# Fitting a nanobody to the helices of ydhR

The site on the mono-oxygenase ydhR, from Alphaproteobacteria, poses a problem of mixed chemistry. Its largely helical surface sets aromatic rings and small nonpolar groups among serines and charged side chains. A binder has to cover the greasy parts without leaving polar groups buried and unpaired. The binder here is a nanobody (VHH) of 121 residues.

Target sequence: MIIALVQIPRSPKPPAEAAIKGGLASAPIYREVKGLISKHYLNGEAGGGGVYMFDTAENAQAWFNDEWPAWMESRFGTRPTLTIYDCHVVVDNVAGEVRVDGEPAELPA

Starting nanobody: QVQLVESGGGVVQPGRSLRLSCAASGFIDRRPIMGWYRQAPGKQRELVASIFLADGDKYYADSVKGRFTISRDNSKNTMYLQMNSLKPEDTAVYYCAKLGVNSEGRLATVWGQGTQVTVSS

A model of the two together, with the target as the first chain:
């Protein structure tokens, strides 16, 4: 699994209502992105962004490709930072499980 | 498949106006970002104006703010760029673009072939 952290410098922090409206406007697009497991939209004092979870590096690279900077600039008027992480271990207390590379795992004794 | 065809370019004197059109065919129902880009000789392609079709939010480069207006005719799948008070530095090939998710669920850009705008005294 892959985590991508996108950070978009901006100031001031928009109110929650504006951030929600902006996120919901783009959400249908992300529902169709191949291999995207989840996206968390970020709204902070240091800027906005997103945390993306992809099933594979290939699918993450297909989204964060050479077209991606233009995609972000045309939406936000600025170029974000992008940091990619391997994500091997997920603790999911809603599902009640720990996953290793997407599969349920037993905790050590 | 989405195809984009630009029209409305030409040669004009400084201070005059042009209106560019971008006709889209095969348009899919995904609410992309639509944009106008330009490339002058010896320069990199740059964003001029864009519209996010989901909410109508618009962006303009600082160099064109107050002079250029992006708009869309929803009934005709046509996007426009009204260019007023044209300057010699606006001389470029202008491209229409659709930025978004393709049929394979991947980020892709569809480009038009471009239309030449020349502003000369």
């Amino acid at each position: 699994m892959i985590i991508a952290l996108v950070q978009i410098p901006r100031s001031p922090k928009p109110p929650a209502e504006a951030a929600i409206k902006g996120g919901l406007a783009s959400a249908p697009i992300y529902r169709e992105v191949k291999g995207l497991i989840s996206k968390h939209y970020l709204n902070g004092e240091a800027g906005g962004g997103g945390v993306y979870m992809f099933d594979t590096a290939e699918n993450a690279q297909a989204w964060f490709n050479d077209e991606w900077p233009a995609w972000m600039e045309s939406r936000f008027g600025t170029r974000p930072t992008l940091t990619i992480y391997d994500c091997h271990v997920v603790v999911d207390n809603v599902a009640g499980e720990v996953r290793v590379d997407g599969e349920p795992a037993e905790l050590p004794a | 498949q989405v195809q984009l065809v630009e029209s409305g370019g030409g040669v004009v004197q400084p201070g005059r106006s042009l209106r560019l059109s971008c006709a889209a065919s095969g348009f899919i129902d995904r609410r992309p970002i639509m944009g106008w880009y330009r490339q002058a000789p010896g320069k990199q392609r740059e964003l001029v104006a864009s519209i996010f079709l989901a909410d109508g939010d618009k962006y303009y480069a600082d160099s064109v703010k107050g002079r250029f207006t992006i708009s869309r005719d929803n009934s005709k799948n046509t996007m426009y760029l009204q260019m007023n008070s044209l300057k010699p530095e606006d001389t470029a090939v202008y491209y229409c673009a659709k930025l978004g998710v393709n049929s394979e669920g991947r980020l892709a850009t569809v480009w038009g072939q471009g239309t030449q705008v020349t502003v000369s005294s």

Numbering is sequential along each chain and follows no antibody scheme. All structures and outcomes here come from computation, not from measurement.

## Round 1: G105L

In the model, G105L in CDR3 renders the binder far less sticky toward the target. The binder's Gly105 makes a backbone-to-backbone hydrogen bond with the target's Lys34. The leucine variant cannot be placed reliably, so its contacts offer no explanation. The starting design remains the running best.

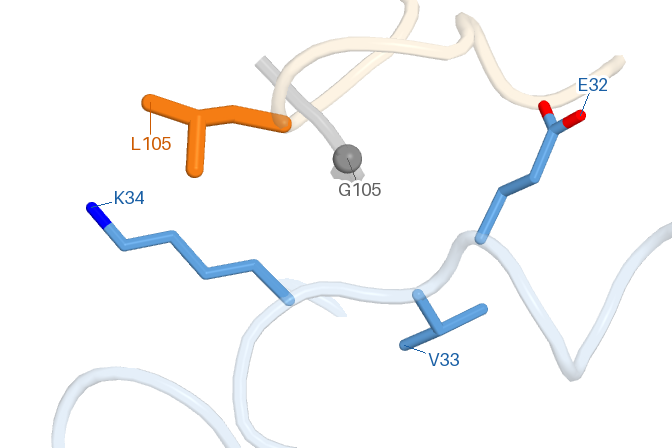
G105L laid onto the earlier design's pose, with the old side chain gray, the new one orange and target residues Glu32, Val33 and Lys34 blue. In every panel, a dashed line is a polar contact in that particular model; the discussion ignores those that don't recur across predictions.

## Round 2: F52Y

Relative to the running best, F52Y in CDR2 is predicted to bind worse. Phe52 rests against the target's Ala25, Ser26, Ile29 and Arg75, whereas tyrosine keeps only Ile29 and Arg75. The binder's Leu47, Ser50 and Asp55 also lose packing. The added hydroxyl may shift the ring and its neighbours, and the replacement is dropped.

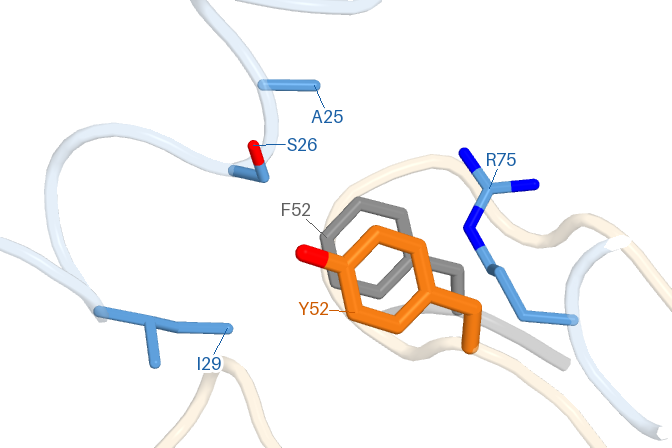
F52Y with target residues Ala25, Ser26, Ile29 and Arg75.

## Round 3: S50L

The S50L variant, altered in CDR2, is computed to bind far less strongly than the running best. Ser50 touches the target's Ser74 and hydrogen-bonds to its backbone. No dependable pose emerges for leucine, which lacks the hydroxyl and may be too large for so close an approach. Ser50 stays.

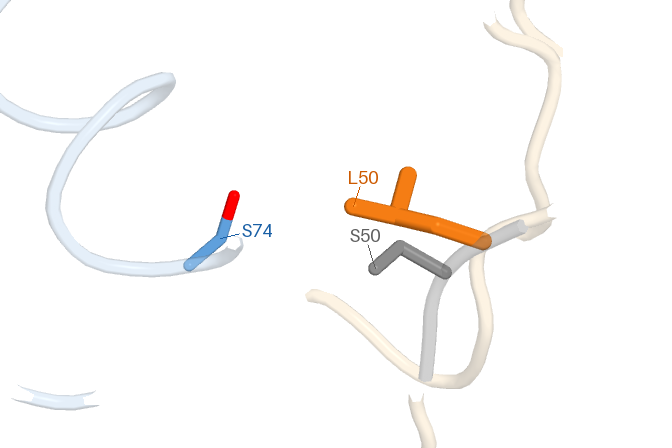
S50L beside the target's Ser74.

## Round 4: I33L

Introducing I33L in CDR1 is expected to leave binding about the same. Both isomers lie against the target's Trp71, Ser74 and Arg75, which suggests that the position of the branch matters little here. The running best keeps Ile33.

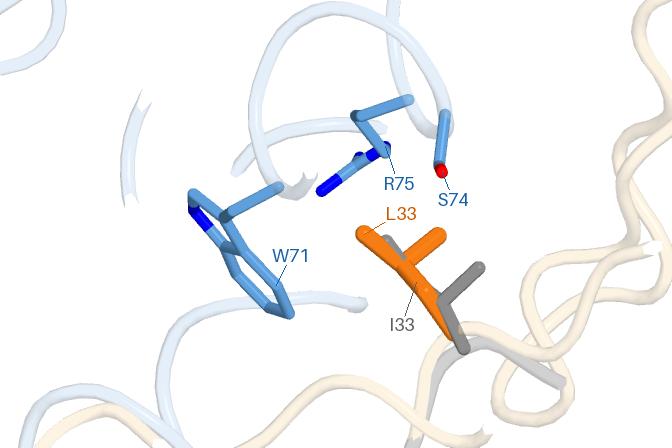
I33L with target residues Trp71, Ser74 and Arg75.

## Round 5: I33S

What I33S produces is essentially unaltered predicted binding. Serine still meets the target's Trp71, trades packing for a hydrogen bond at Ser74 and no longer reaches Arg75. The binder's Asp55 and Asp57 lose their salt bridges to Arg75, and its Leu47 leaves Ser74. The new bond may offset these losses, or they may matter little. Ile33 is retained.

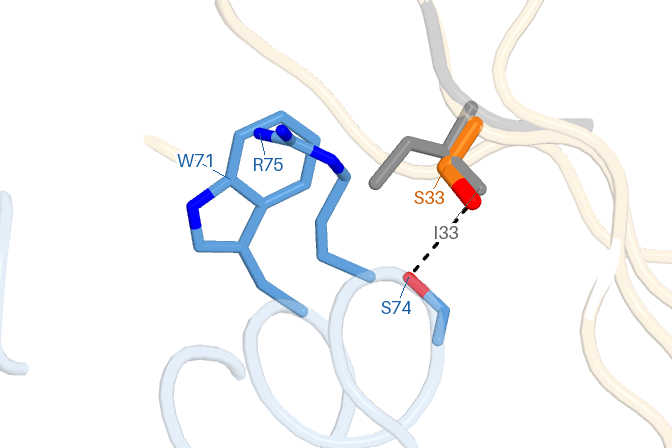
I33S with target residues Trp71, Ser74 and Arg75.

## Round 6: L107P

In the model, L107P in CDR3 makes the binder stickier toward the target. Like leucine, proline sits against the target's Trp63, Trp68 and Trp71 and hydrogen-bonds through its backbone to Asn65. It exchanges packing against Glu67 for packing against Asn65.

Elsewhere, the binder's Gly100 gains a backbone hydrogen bond to Trp71 and its Tyr59 reaches the target's Phe76, while binder residues Ile33, Leu47 and Ser50 shed some packing. Proline restricts the backbone and sits well on aromatic faces, so it may hold the loop in a shape suited to these tryptophans. L107P enters the running best.

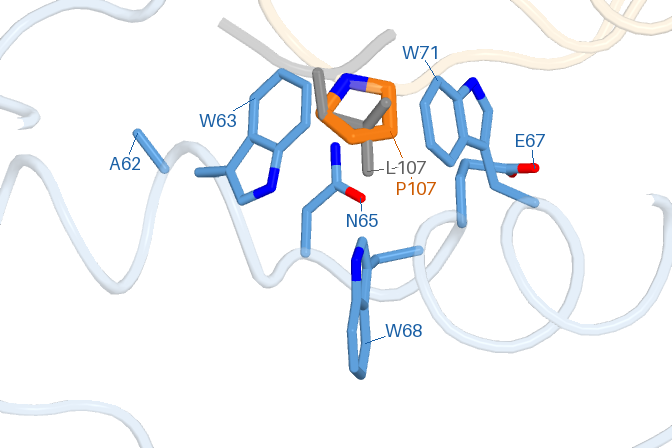
L107P with target residues Trp63, Asn65, Glu67, Trp68 and Trp71.

## Round 7: L99F

Relative to the running best, L99F in CDR3 is predicted to bind better. Leu99 at this stage touches the target's Trp71 and Ser74. Phenylalanine keeps both and extends to Ala70, so the broader ring probably covers more of the helix around the tryptophan. L99F is carried forward with L107P.

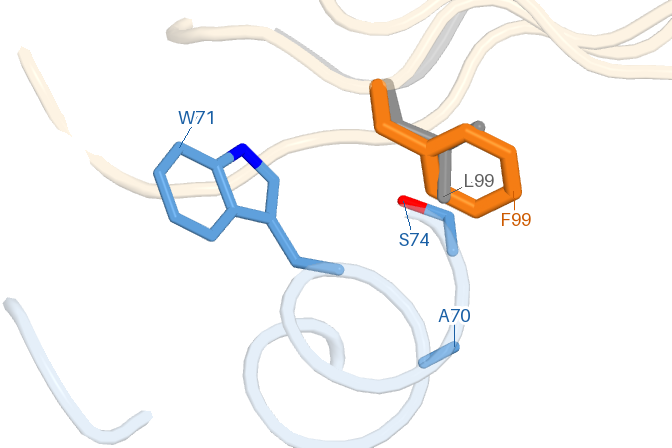
L99F with target residues Ala70, Trp71 and Ser74.

## Round 8: F52Y

With Pro107 and Phe99 in place, the F52Y variant is computed to bind less strongly than the running best. This time tyrosine keeps the target's Ala25, Ser26 and Arg75 and hydrogen-bonds to the Ala25 backbone. It loses Ile29, however, and the binder's Leu47 leaves the target's Ser74. The new bond apparently does not repay the lost packing, and Phe52 stays.

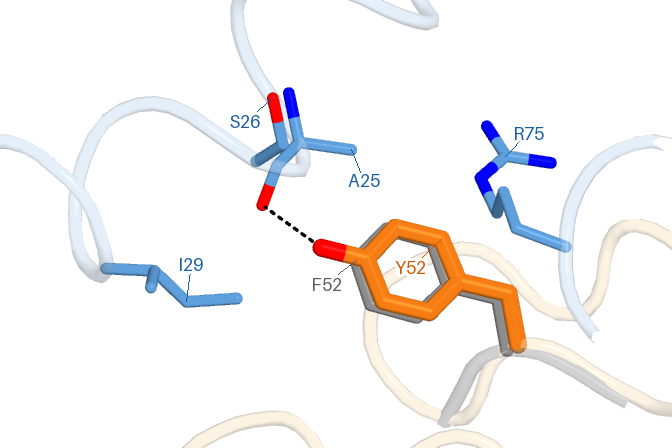
F52Y with target residues Ala25, Ser26, Ile29 and Arg75.

## Round 9: A108S

Introducing A108S in CDR3 is expected to leave binding roughly intact. Alanine and serine both merely graze the target's Glu67 and Trp71, and the hydroxyl finds no partner there. The binder's Leu47 loses the target's Ser74 at no evident cost. The replacement is not kept.

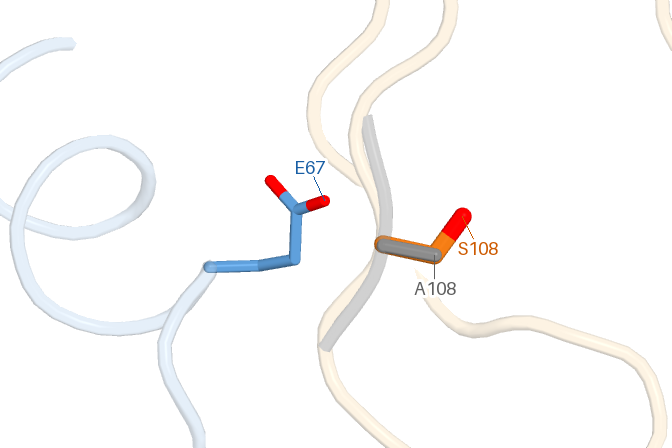
A108S beside the target's Glu67.

## Round 10: F52L

What F52L produces is far weaker predicted binding. Where phenylalanine spans the target's Ala25, Ser26, Ile29 and Arg75, leucine only brushes Ala25 and Arg75. The binder's Ala54 and Asp55 also come away from Ala25, and its Leu47 from Ser74. Nonpolar character alone seems insufficient without the reach and flat face of the ring. Phe52 is retained.

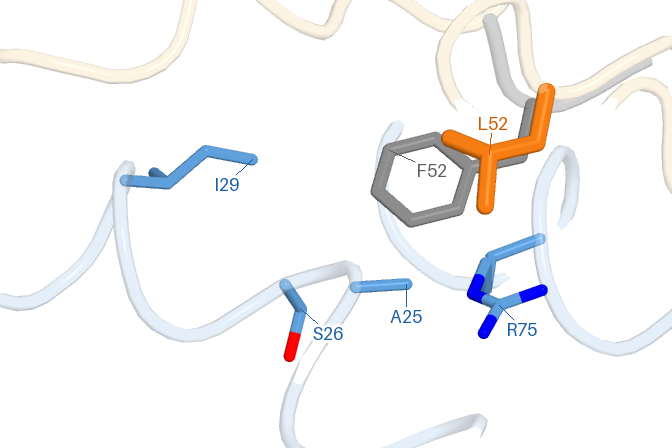
F52L with target residues Ala25, Ser26, Ile29 and Arg75.

## Round 11: T109S

In the model, T109S in CDR3 renders the binder stickier toward the target. Threonine and serine both hydrogen-bond to the target's Glu67, so the contacts do not explain the gain. Removing the methyl group might let the hydroxyl orient more freely. T109S joins L107P and L99F in the running best.

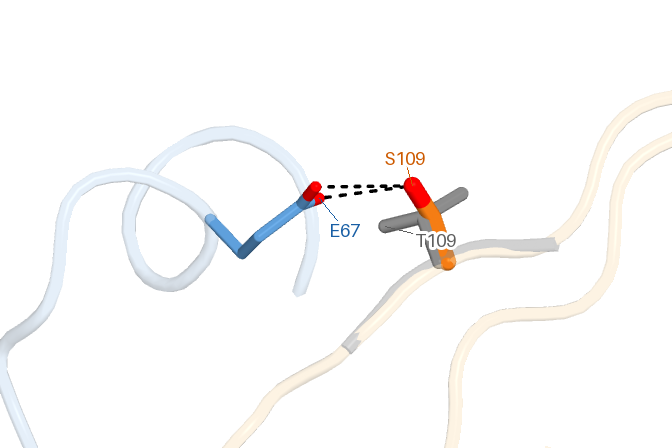
T109S beside the target's Glu67.

## Round 12: F52E

Relative to the running best, F52E is predicted to bind far worse. Glutamate forms a salt bridge with the target's Arg75 but gives up all the ring's packing, and the binder's Leu47, Ala54 and Asp55 lose contacts too.

In CDR1, Arg30 gains a salt bridge to the target's Glu32, and Arg31 gains hydrogen bonds to the target's Ala25 and Arg75. These polar links apparently cannot substitute for covering the nonpolar patch. The replacement is dropped.

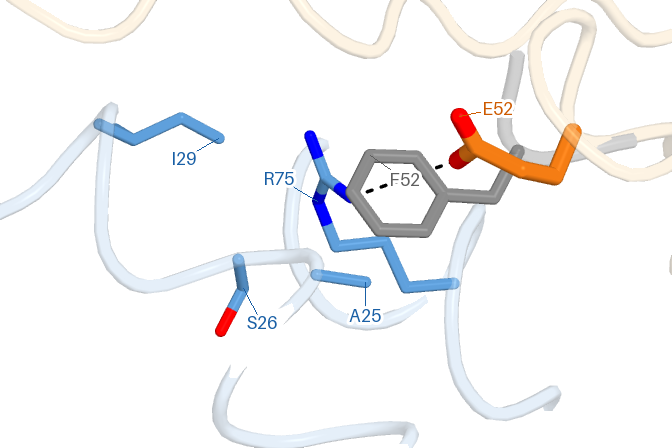
F52E with target residues Ala25, Ser26, Ile29 and Arg75.

## Round 13: F52W

The F52W variant is computed to bind less strongly than the running best. Tryptophan keeps the target's Ala25, Ser26 and Arg75 but misses Ile29. On the binder, Asp57 gains a salt bridge to Arg75, while Ala54 and Tyr59 lose the target's Ala25 and Phe76, respectively. The larger ring probably seats differently and displaces its neighbours. Phe52 stays.

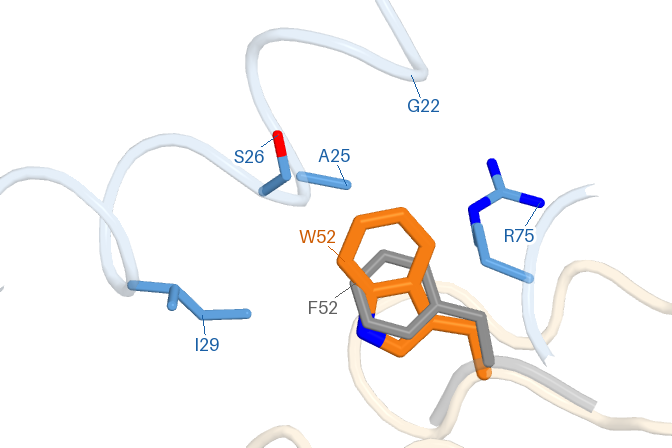
F52W with target residues Gly22, Ala25, Ser26, Ile29 and Arg75.

## Round 14: G105F

Introducing G105F is expected to leave binding about the same. In the running best, Gly105 no longer bonds to the target's Lys34 and only skims Trp63. Phenylalanine leans on the target's Glu32 without clear benefit. Bulk alone therefore cannot explain the leucine result in round 1, and the altered CDR3 may now be more tolerant here. Gly105 is retained.

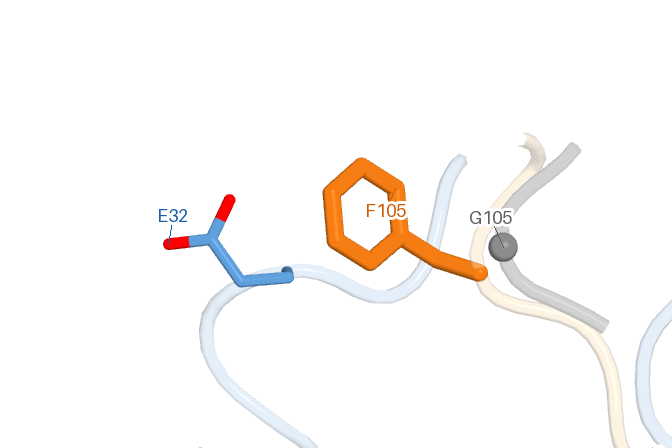
G105F beside the target's Glu32.

## Round 15: D55H

What D55H in CDR2 produces is much weaker predicted binding. Histidine keeps aspartate's contact with the target's Ala25 and adds Lys21, while the binder's Ala54 loses Ala25. These small shifts hardly account for so large a drop. Removing a negative charge near the target's Lys21 and Arg75 may contribute, as may the added bulk. Asp55 stays.

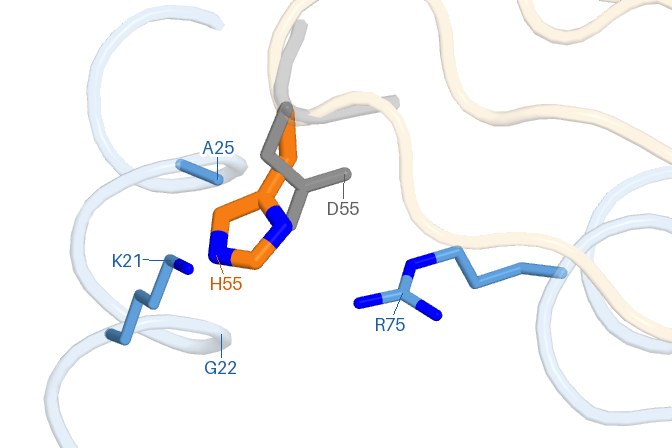
D55H with target residues Lys21, Gly22, Ala25 and Arg75.

## Round 16: S50N

In the model, S50N makes the binder far less sticky toward the target. Asparagine preserves the hydrogen bond to the target's Ser74 backbone, but the binder's Leu47 and Tyr59 lose the target's Ser74 and Phe76, respectively. Together with S50L, this suggests a size limit that applies even when the bond survives. Ser50 is retained.

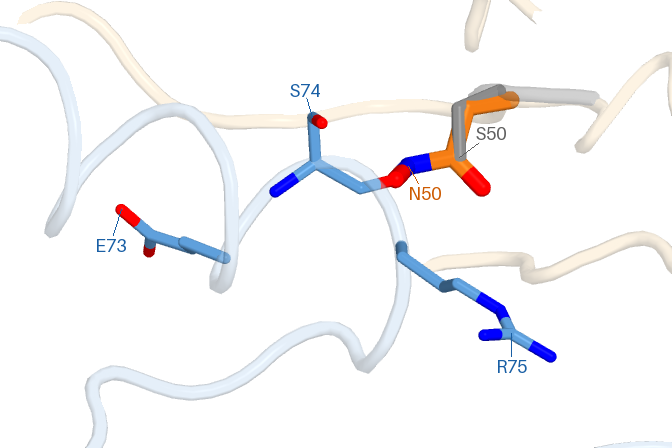
S50N with target residues Glu73, Ser74 and Arg75.

## Round 17: A54V

Relative to the running best, A54V in CDR2 is predicted to bind worse. Valine still touches the target's Ala25, and the binder's Asp57 gains a salt bridge to Arg75. However, binder residues Phe52, Leu47 and Tyr59 lose the target's Ile29, Ser74 and Phe76, respectively. The extra methyl groups may prop CDR2 away from the surface. Ala54 stays.

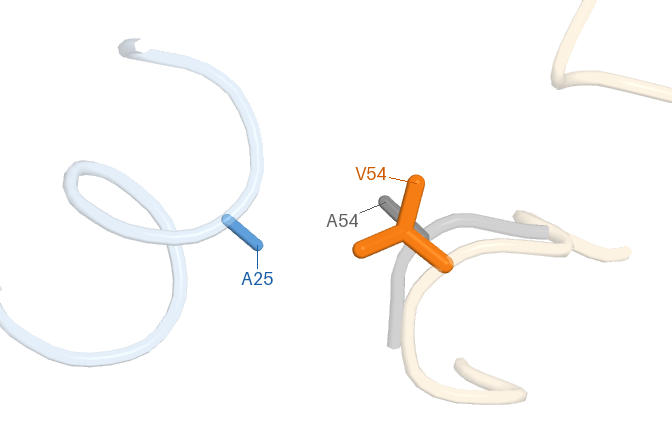
A54V beside the target's Ala25.

## Round 18: R106K

The R106K variant, altered in CDR3, is computed to bind about as strongly as the running best. Both long, positive side chains rest on the target's Ala62, a contact that seems not to need arginine's guanidinium group. Arg106 is retained.

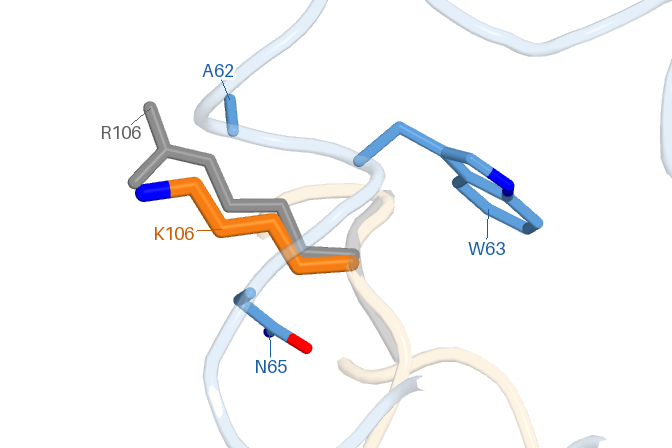
R106K with target residues Ala62, Trp63 and Asn65.

## The resulting design

The overall best carries L99F, L107P and T109S, all in CDR3. It is predicted to bind far better than the starting nanobody, and its interface is modelled with confidence.

Final nanobody: QVQLVESGGGVVQPGRSLRLSCAASGFIDRRPIMGWYRQAPGKQRELVASIFLADGDKYYADSVKGRFTISRDNSKNTMYLQMNSLKPEDTAVYYCAKFGVNSEGRPASVWGQGTQVTVSS

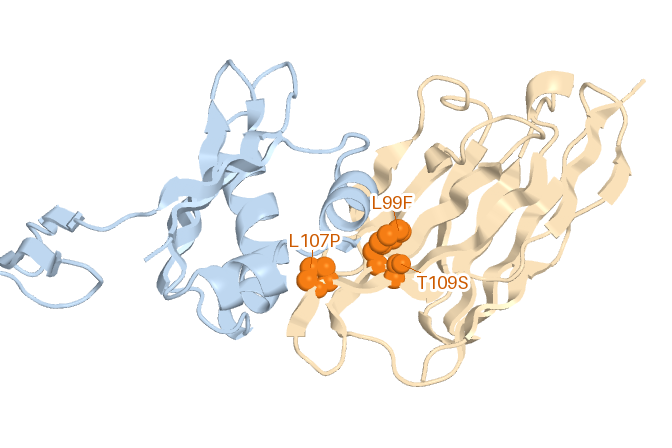
The whole final complex, with the target pale blue, the binder pale orange and the side chains that differ from the start as orange spheres.

## What this target wants from a binder

In CDR3, the predictions favor proline at 107 against the target's Trp63, Trp68 and Trp71, phenylalanine at 99 over Ala70, Trp71 and Ser74, and serine at 109 bonded to Glu67.

In CDR2, they favor phenylalanine at 52, spanning the target's Ala25, Ser26, Ile29 and Arg75. Around it they prefer compact residues: serine at 50 for the target's Ser74 backbone, and alanine at 54 and aspartate at 55 beside Ala25. Binder positions 33, 106 and 108 tolerate the replacements tried, while the response at 105 may depend on the rest of the loop.

The changes to avoid are added bulk at binder positions 50, 54 and 55, and a larger, more polar or nonaromatic residue at 52. On this part of the target, the predictions favor preserving close packing over trading it for an extra hydrogen bond or salt bridge.